The target is recombination endonuclease VII from Candidatus Scalindua sp.

Target sequence: MSSKGKISAEKYSIKNRDRLNEQKRNHRLKVNYGITLEDYDKLYEKQNGVCAICSLPEVLMRLQVDHDHKTGKVRGLLCLYCNNILGKAKDSIETLEKAIEYLKGERV

Starting antibody Fv, with heavy (HC) and light (LC) chains each numbered sequentially: VH: EVQLVQSGGGLVKPGGSLRLSCAASGITIRKNFMSWVRQAPGKGLEWVSVILLGGKTYYADSVKGRFTISRDNSKNTLYLQMNSLRAEDTAVYYCARLGPGPGLDHLKAYWGQGTLVTVSS VL: DIQMTQSPSSLSASVGDRVTITCRASQSFYDYLNWYQQKPGKAPKLLIYAVSNLQSGVPSRFSGSGSETEFTLTISSLHPDDFATYYCQQYGYNNRYTFGQGTKVEIK

Folding the sequences together gives this model.
């Protein structure tokens, strides 16, 4: 088998896989969050490719879709760390505000 | 294969202007954090500027207000417009995709070949 | 802004020596510290990303370690190809890349 034939076949396989992966990802986004891949990409670009909270890029995975579990509306894209902060606080603004006060030393 | 091919360097007098270009292949400029980095003769690397995916830009303090990073997504080309040039701007200028950046495959760094800019009376 | 200080600024060593280069950061987040090698007239080459991850194609004699504010690049047994200048680099909260001032490794 020539190296040129191997390279050509590999490029073709990668292109088809990328198309199928986009279709699967678009389906998952619609099912889970009610948005398309195009919607995700627009939001990602609007956020400059960085987490909406910490402003850092995610290196190991894609930024995660964050949504309001009461309304189902997408709030933005977050890195895993910031998404977990909200999850651990159970999306409670009061809890997060008290945590900020604690860190500042302004406390009851 | 990722290639960053630079052009636009040269000799310019203090107070002059110059625009550097960096044509990319193998990566899409709009989907990457793209940077300029410079190196004065005999000196270390100095980060100059970055443009993020949505077009937001950041600059080193030494060039802020004088240099402008931009891109033309249809040509997949990065630019650095340098105005009010000073002798201390003399350096080899590199376009680069530095690590880390946004996304799963942005751990690698890619560098252009470098373009010499000389600011001299 | 995060400042990056390398030590030493230069060192002389023989083939086979163990070489250690230190980089101190005023702040680090998500261990975004990278190490680059540069030879005269050439663009820098990535050696190690995110503190300790060896870039593909880099010899295993190179290693990185450290945490928080102090990081090291180690060459376990110096080869003739390793005489070069080495830079640490971080990416931080302010969306800026910052390089250390460099460490030149010279033949003794």
């Amino acid at each position: 088998m020539s190296s040129k034939g191997k390279i050509s076949a590999e490029k073709y396989s990668i292109k088809n896989r990328d198309r199928l992966n986009e279709q699967k990802r678009n389906h998952r986004l619609k099912v889970n969050y009610g948005i398309t891949l195009e919607d995700y990409d627009k939001l990602y670009e609007k956020q400059n490719g960085v987490c909406a909270i910490c402003s850092l890029p995610e290196v190991l995975m894609r930024l995660q879709v964050d949504h309001d579990h009461k309304t189902g509306k997408v709030r933005g894209l977050l890195c895993l760390y910031c998404n977990n902060i909200l999850g651990k606080a159970k999306d409670s603004i009061e809890t997060l505000e008290k945590a900020i006060e604690y860190l500042k030393g302004e406390r009851v | 294969e990722v290639q960053l091919v630079q052009s636009g360097g040269g000799l310019v007098k203090p107070g002059g202007s110059l625009r550097l270009s960096c044509a990319a292949s193998g990566i899409t400029i709009r989907k990457n954090f793209m940077s300029w980095v410079r190196q004065a003769p005999g000196k270390g690397l100095e980060w100059v500027s970055v443009i993020l995916l949505g077009g937001k830009t950041y600059y080193a303090d030494s060039v802020k207000g004088r240099f402008t990073i931009s891109r033309d997504n249809s040509k997949n080309t990065l630019y650095l417009q340098m105005n009010s040039l000073r002798a201390e701007d003399t350096a080899v200028y590199y376009c680069a995709r530095l690590g880390p950046g946004p996304g799963l495959d942005h751990l690698k760094a890619y560098w252009g070949q470098g373009t010499l800019v000389t600011v001299s009376s | 802004d995060i400042q990056m200080t390398q030590s030493p600024s230069s060192l002389s060593a023989s083939v086979g020596d163990r070489v250690t280069i230190t980089c101190r950061a005023s702040q680090s987040f998500y261990d975004y510290l990278n190490w680059y090698q540069q030879k005269p007239g050439k663009a820098p080459k990535l050696l190690i990303y995110a503190v300790s991850n060896l870039q593909s194609g880099v010899p295993s004699r190179f290693s990185g370690s450290g945490s928080e504010t102090e990081f090291t690049l180690t060459i376990s047994s110096l080869h003739p190809d390793d005489f070069a200048t080495y830079y640490c680099q971080q990416y931080g909260y302010n969306n800026r890349y910052t390089f250390g001032q460099g460490t030149k490794v010279e033949i003794k």

Every structure and binding outcome here is a computer prediction, not a measurement.

## Design 1: HC position 33

What does HC F33L, in CDR-H1, do to the starting design?

Result: Predicted binding is much weaker. HC F33 rests against target V50 and P57, and with leucine the model finds no reliable placement for the antibody. A flat ring probably covers this nonpolar patch better than a smaller, branched side chain.

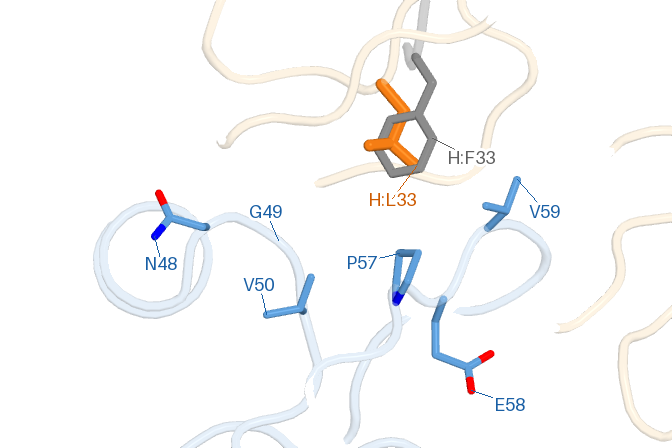
HC F33L near target V50 and P57, with the old side chain gray, the new one orange and target residues blue. Here and below, any dashes link polar atoms that lie close in one sampled model; the description keeps to bonds found in a majority of the models.

## Design 2: HC position 52

How does HC L52W, in CDR-H2, fare?

Result: The edit is expected to hurt. Leucine lies against target N48, whereas tryptophan meets V50 and P57, and the antibody shifts. New contacts form with target R62, but the HC R30 salt bridge to target E45 goes, as do backbone hydrogen bonds from HC K56 to target N48 and HC G103 to target E58. The bulky ring seems to displace useful polar contacts.

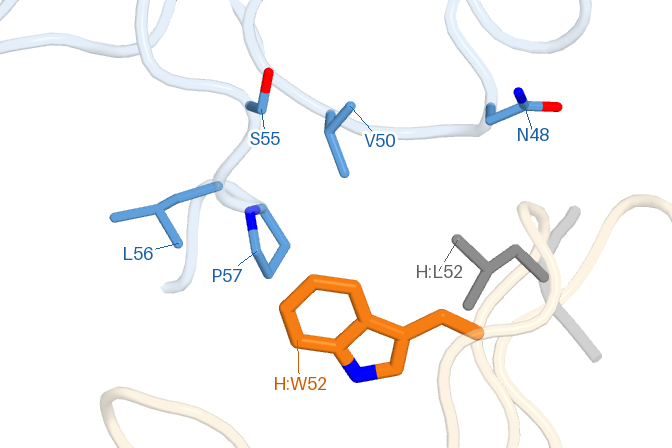
HC L52W with target N48, V50 and P57.

## Design 3: HC position 53

What about tryptophan one residue along, HC L53W?

Result: Predicted binding falls sharply. HC L53 sits against target Y44 and N48, but the tryptophan variant yields no trustworthy complex. The space there may be too tight for a double ring.

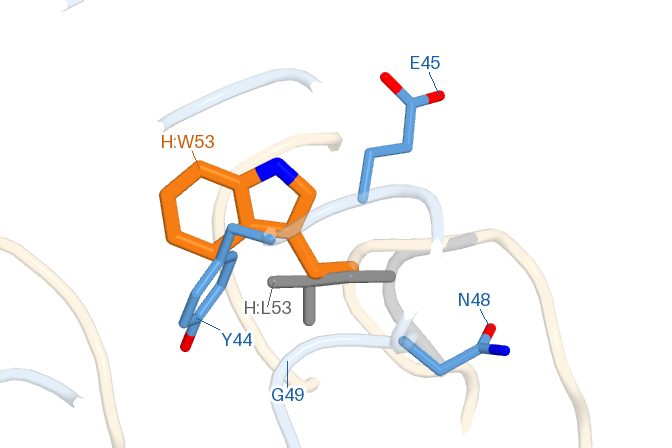
HC L53W beside target Y44, E45, N48 and G49.

## Design 4: LC position 91

What follows from LC Y91I, in CDR-L3?

Result: Predicted binding is weaker. Tyrosine lies against target L56 and P57, which isoleucine only grazes. LC Y32 gains a hydrogen bond to target E58 while HC G103 loses its own. Isoleucine is nonpolar enough for this surface but apparently lacks the reach.

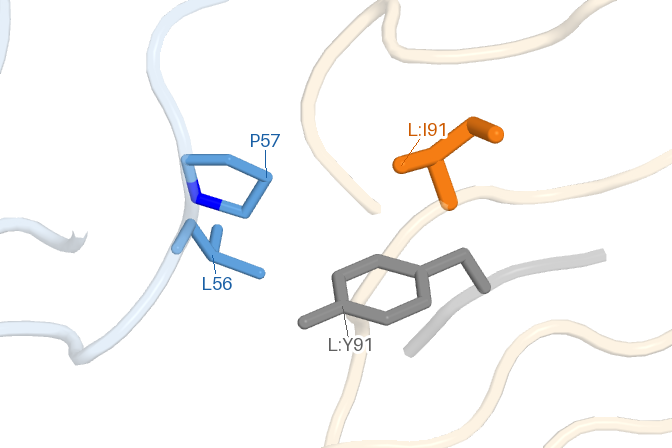
LC Y91I with target L56 and P57.

## Design 5: HC position 54

How does CDR-H2 respond to HC G54L?

Result: This is expected to hurt badly. The backbone of HC G54 hydrogen-bonds to target N48, and with leucine no dependable binding arrangement emerges. Glycine permits close approaches and unusual backbone angles, and the loop may need either.

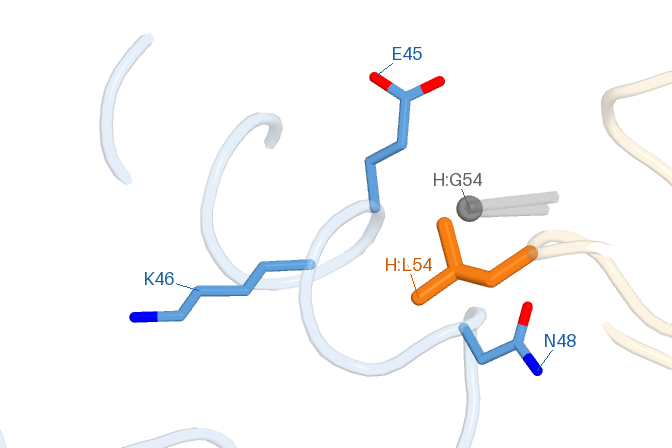
HC G54L near target E45, K46 and N48.

## Design 6: HC position 52

What happens with HC L52P?

Result: Predicted binding is far weaker. Leucine contacts target N48, while the proline variant cannot be placed with confidence. Proline shortens the side chain and constrains the backbone, possibly distorting the neighboring residues that hydrogen-bond to N48.

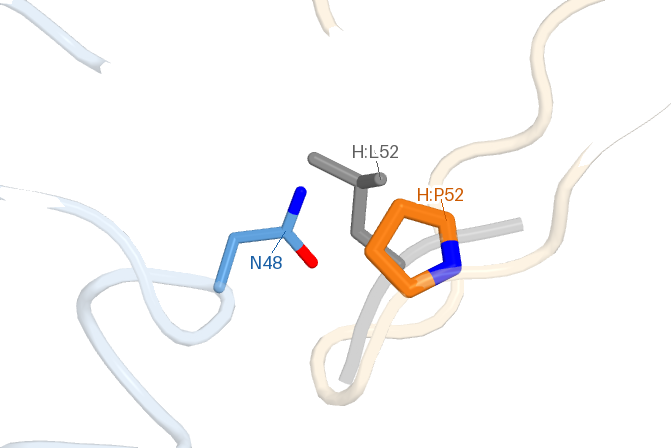
HC L52P beside target N48.

## Design 7: HC position 105

And proline in CDR-H3, HC D105P?

Result: The model predicts weaker binding. Neither residue makes lasting contact with the target. Elsewhere, HC F33 gains target G49, and HC G103 loses its backbone hydrogen bond to target E58. A change in loop shape is plausible, though the contacts do not settle the cause.

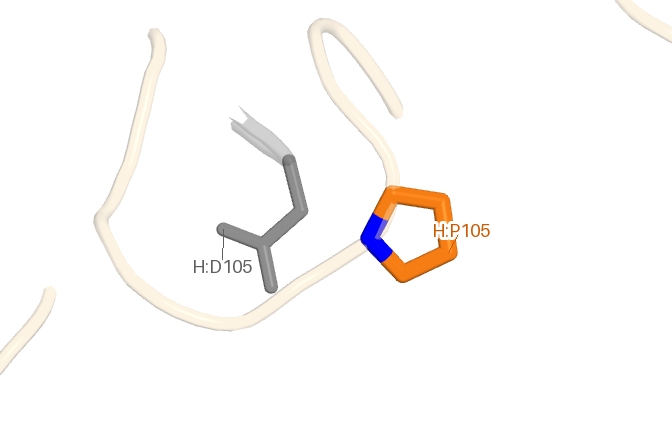
HC D105P, with the old binder laid onto the new pose and no target residue close enough to draw.

## Design 8: HC position 53

Does swapping leucine for its isomer, HC L53I, matter?

Result: Predicted binding is stronger, and this becomes the running best. Isoleucine keeps leucine's contacts with target Y44 and N48 and adds G49. Branching nearer the backbone may fit this surface more snugly. The hydrogen bond between HC G103 and target E58 disappears here too, so losing it is probably not enough to explain the earlier setbacks.

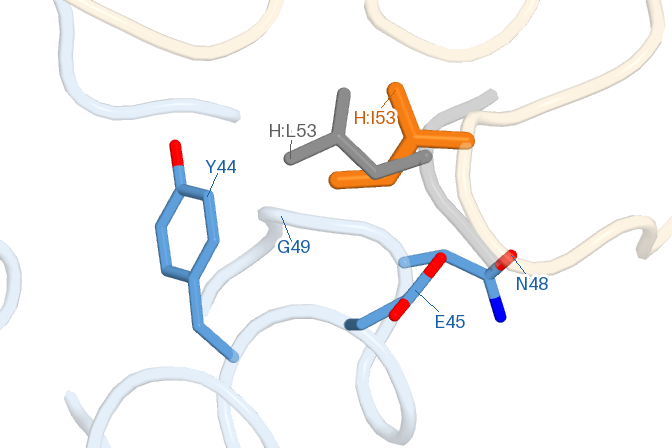
HC L53I among target Y44, E45, N48 and G49.

## Design 9: HC position 53

With isoleucine carried forward, what does HC I53T do?

Result: It is expected to hurt relative to the running best. Threonine hydrogen-bonds to the backbone of target N48 and G49, but gives up isoleucine's packing against them and Y44. The new bonds apparently do not repay the lost nonpolar contact, perhaps because a hydroxyl must shed water to form them.

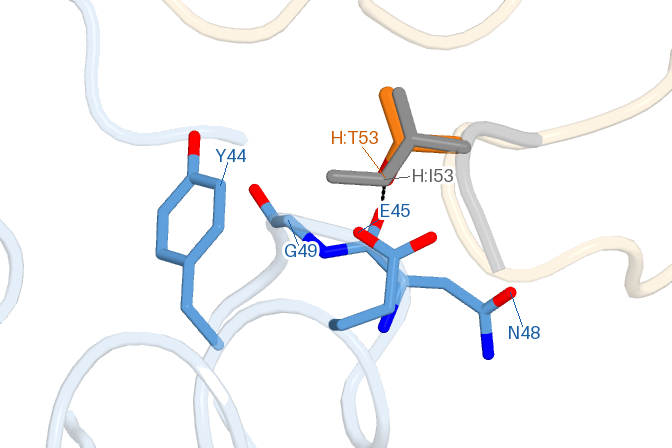
HC I53T with target Y44, E45, N48 and G49.

## Design 10: HC position 54

What comes of the edit HC G54D?

Result: Predicted binding drops a long way. Aspartate retains glycine's backbone hydrogen bond to target N48 and adds side-chain bonding and packing there. Yet HC G55 and K56 lose their backbone bonds to N48, and HC I53 leaves target G49. Despite some new contacts by HC F33 and LC Y32, the side chain seems to cost the loop its fit.

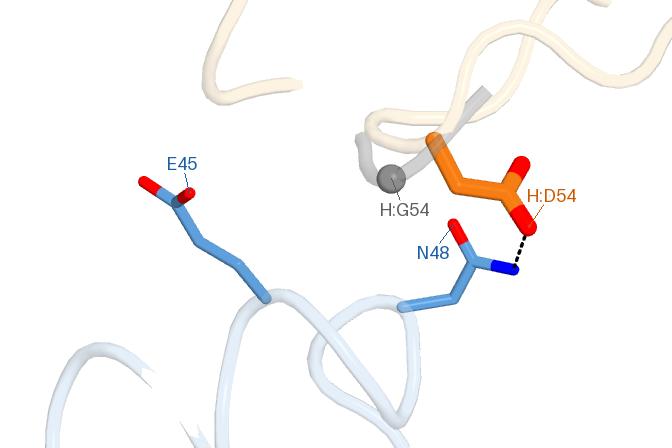
HC G54D beside target E45 and N48.

## Design 11: HC position 54

Where does an aromatic ring, HC G54Y, leave the design?

Result: Binding is predicted to be much weaker. Where glycine bonds to target N48, tyrosine leaves the model without a credible complex. Aliphatic, acidic and aromatic replacements all fare poorly, suggesting that having no side chain is what matters.

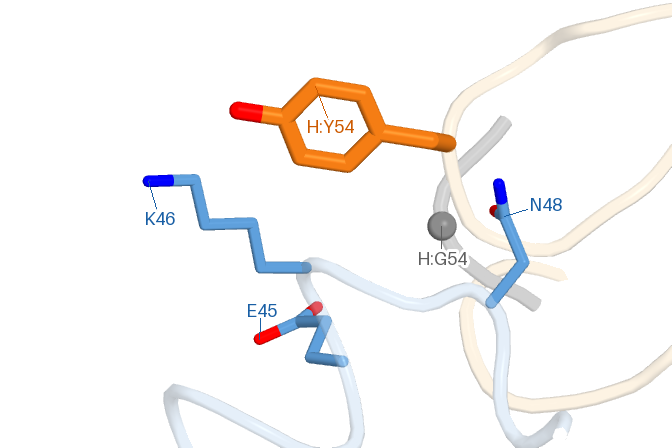
HC G54Y near target E45, K46 and N48.

## Design 12: HC position 52

How does the smaller aliphatic residue of HC L52V compare?

Result: A large loss in binding is predicted. Leucine reaches target N48, but with valine the antibody has no convincing position. Since tryptophan and proline also fall short, this site seems to need leucine's particular length and shape.

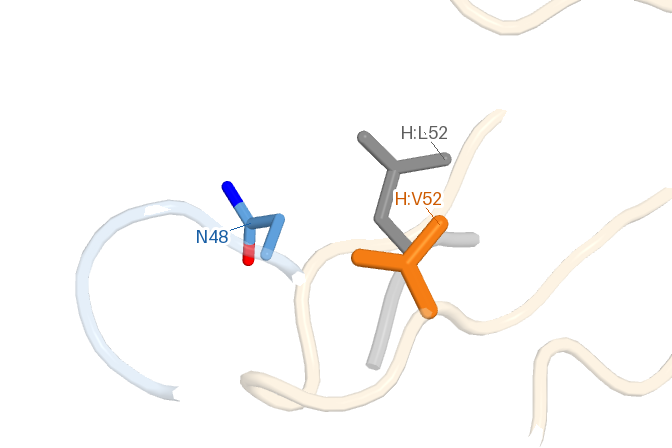
HC L52V next to target N48.

## Design 13: HC position 101

What is the effect of HC G101W, in CDR-H3?

Result: Predicted binding is about the same, and the edit is not kept. Glycine only brushes target P57 and V59, and tryptophan finds no lasting partner. As the antibody shifts, HC I53 trades target N48 and G49 for E45, HC L107 leaves target V59, and HC F33 and LC Y49 gain target G49 and L60, respectively. These changes may roughly cancel.

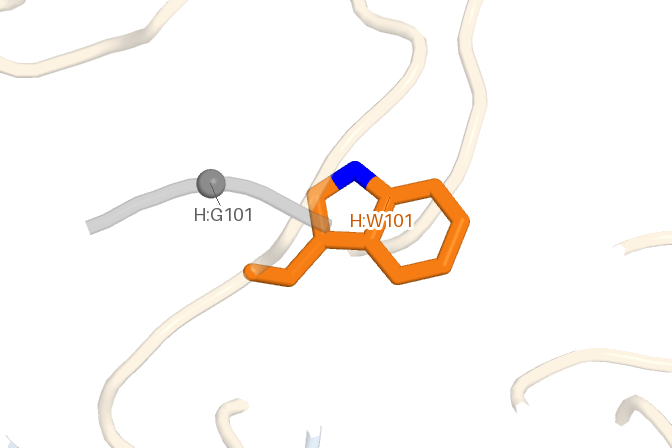
HC G101W, with the old binder overlaid on the new pose and no target residue near enough to show.

## Design 14: HC position 56

What should we expect from HC K56Y, in CDR-H2?

Result: The edit is expected to hurt greatly. HC K56 hydrogen-bonds to target N48 through its backbone, and the tyrosine variant gives no reliable complex. Tyrosine could in principle make the same bond, so the contacts do not explain the loss.

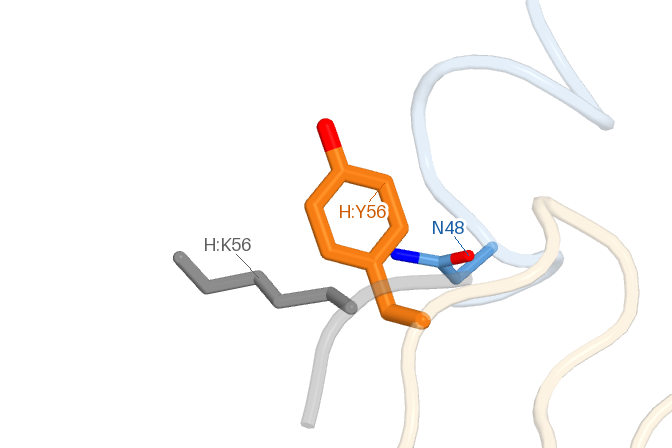
HC K56Y with target N48.

## Design 15: HC position 30

What does reversing a charge in CDR-H1, HC R30D, do?

Result: Predicted binding is essentially unchanged, and the running best keeps arginine. Its salt bridge with target E45 vanishes, and aspartate makes no lasting contact. The bridge evidently adds little, as is common for charge pairs exposed to water.

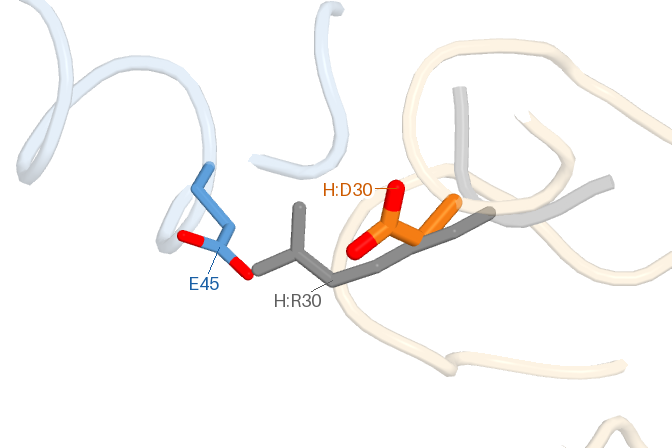
HC R30D and target E45.

## Design 16: LC position 29

How does LC F29M, in CDR-L1, turn out?

Result: It is expected to help, and joins HC L53I in the running best. Neither residue stays in contact with the target, but the antibody shifts. LC D31 gains a hydrogen bond to target Y81, HC P100 meets target V59, and HC F33 meets target G49. Meanwhile HC I53, HC L107 and LC Y91 lose target G49, V59 and L56, respectively. The benefit looks indirect, perhaps because flexible methionine lets the loop settle differently.

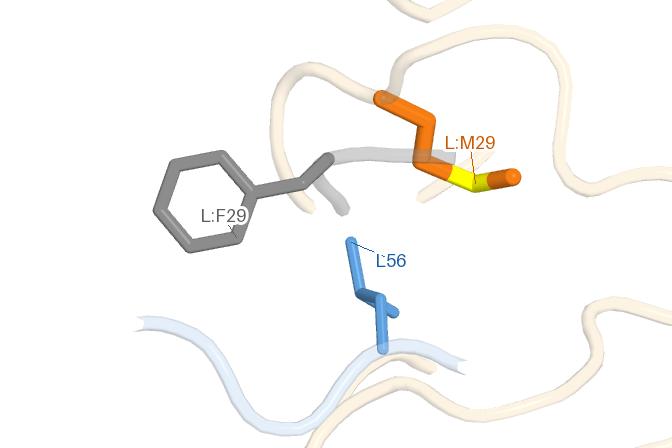
LC F29M with target L56.

## Design 17: LC position 50

What does LC A50F, in CDR-L2, bring?

Result: Predicted binding is weaker than for the running best. Alanine touches target L60, whereas phenylalanine meets V59. LC Y49 also loses target L60, and both the LC D31 hydrogen bond and the LC Y32 contact with target Y81 go. The ring probably holds the light chain away from these partners.

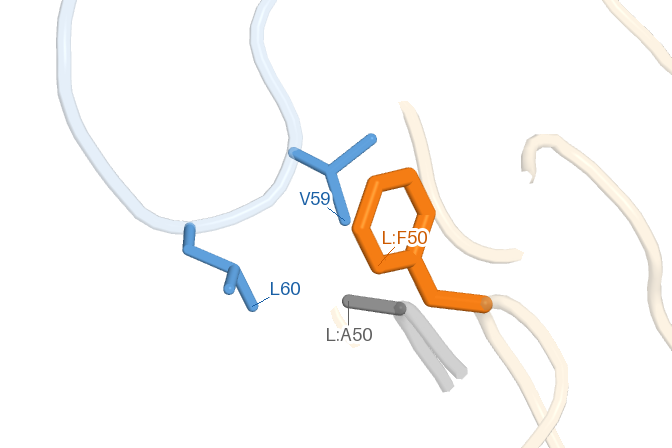
LC A50F beside target V59 and L60.

## What the target wants

The best design overall is design 16, carrying HC L53I and LC F29M. Its predicted binding is stronger than the starting design's, with moderate confidence in the modelled interface.

Final sequence: VH: EVQLVQSGGGLVKPGGSLRLSCAASGITIRKNFMSWVRQAPGKGLEWVSVILIGGKTYYADSVKGRFTISRDNSKNTLYLQMNSLRAEDTAVYYCARLGPGPGLDHLKAYWGQGTLVTVSS VL: DIQMTQSPSSLSASVGDRVTITCRASQSMYDYLNWYQQKPGKAPKLLIYAVSNLQSGVPSRFSGSGSETEFTLTISSLHPDDFATYYCQQYGYNNRYTFGQGTKVEIK

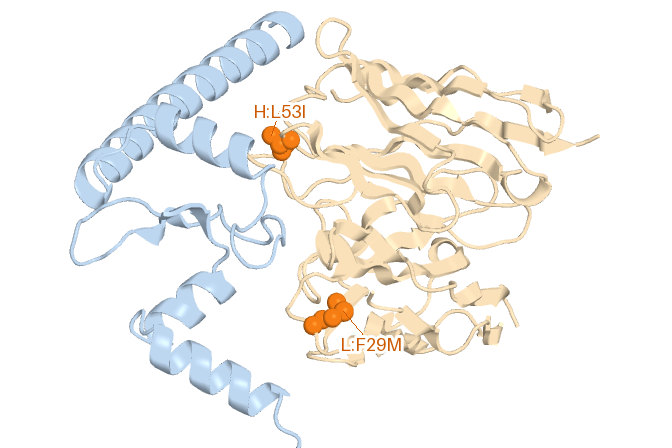
The whole final complex, with the target pale blue, the binder pale orange and side chains that differ from the start as orange spheres.

The predictions favor a closely fitted CDR-H2 around target N48, held by backbone hydrogen bonds from HC G54, G55 and K56. They prefer leucine at HC 52, glycine at HC 54 and lysine over tyrosine at HC 56. At HC 53, against target Y44, E45 and N48, medium-sized, nonpolar isoleucine does best.

Along the target's nonpolar loop they favor aromatic rings, with HC F33 on V50 and P57 and LC Y91 on P57 and V59. LC Y30 and Y32, neither of them edited, cover target L56 and Y81. Small alanine suits LC 50 beside target L60, and methionine at LC 29 appears to help indirectly. The salt bridge to target E45 seems dispensable.

The predictions argue against added bulk in CDR-H2 or at LC 50, aliphatic replacements for HC F33 or LC Y91, proline at HC 52 or 105, and new hydrogen bonds that cost nonpolar packing or the backbone's hold on target N48.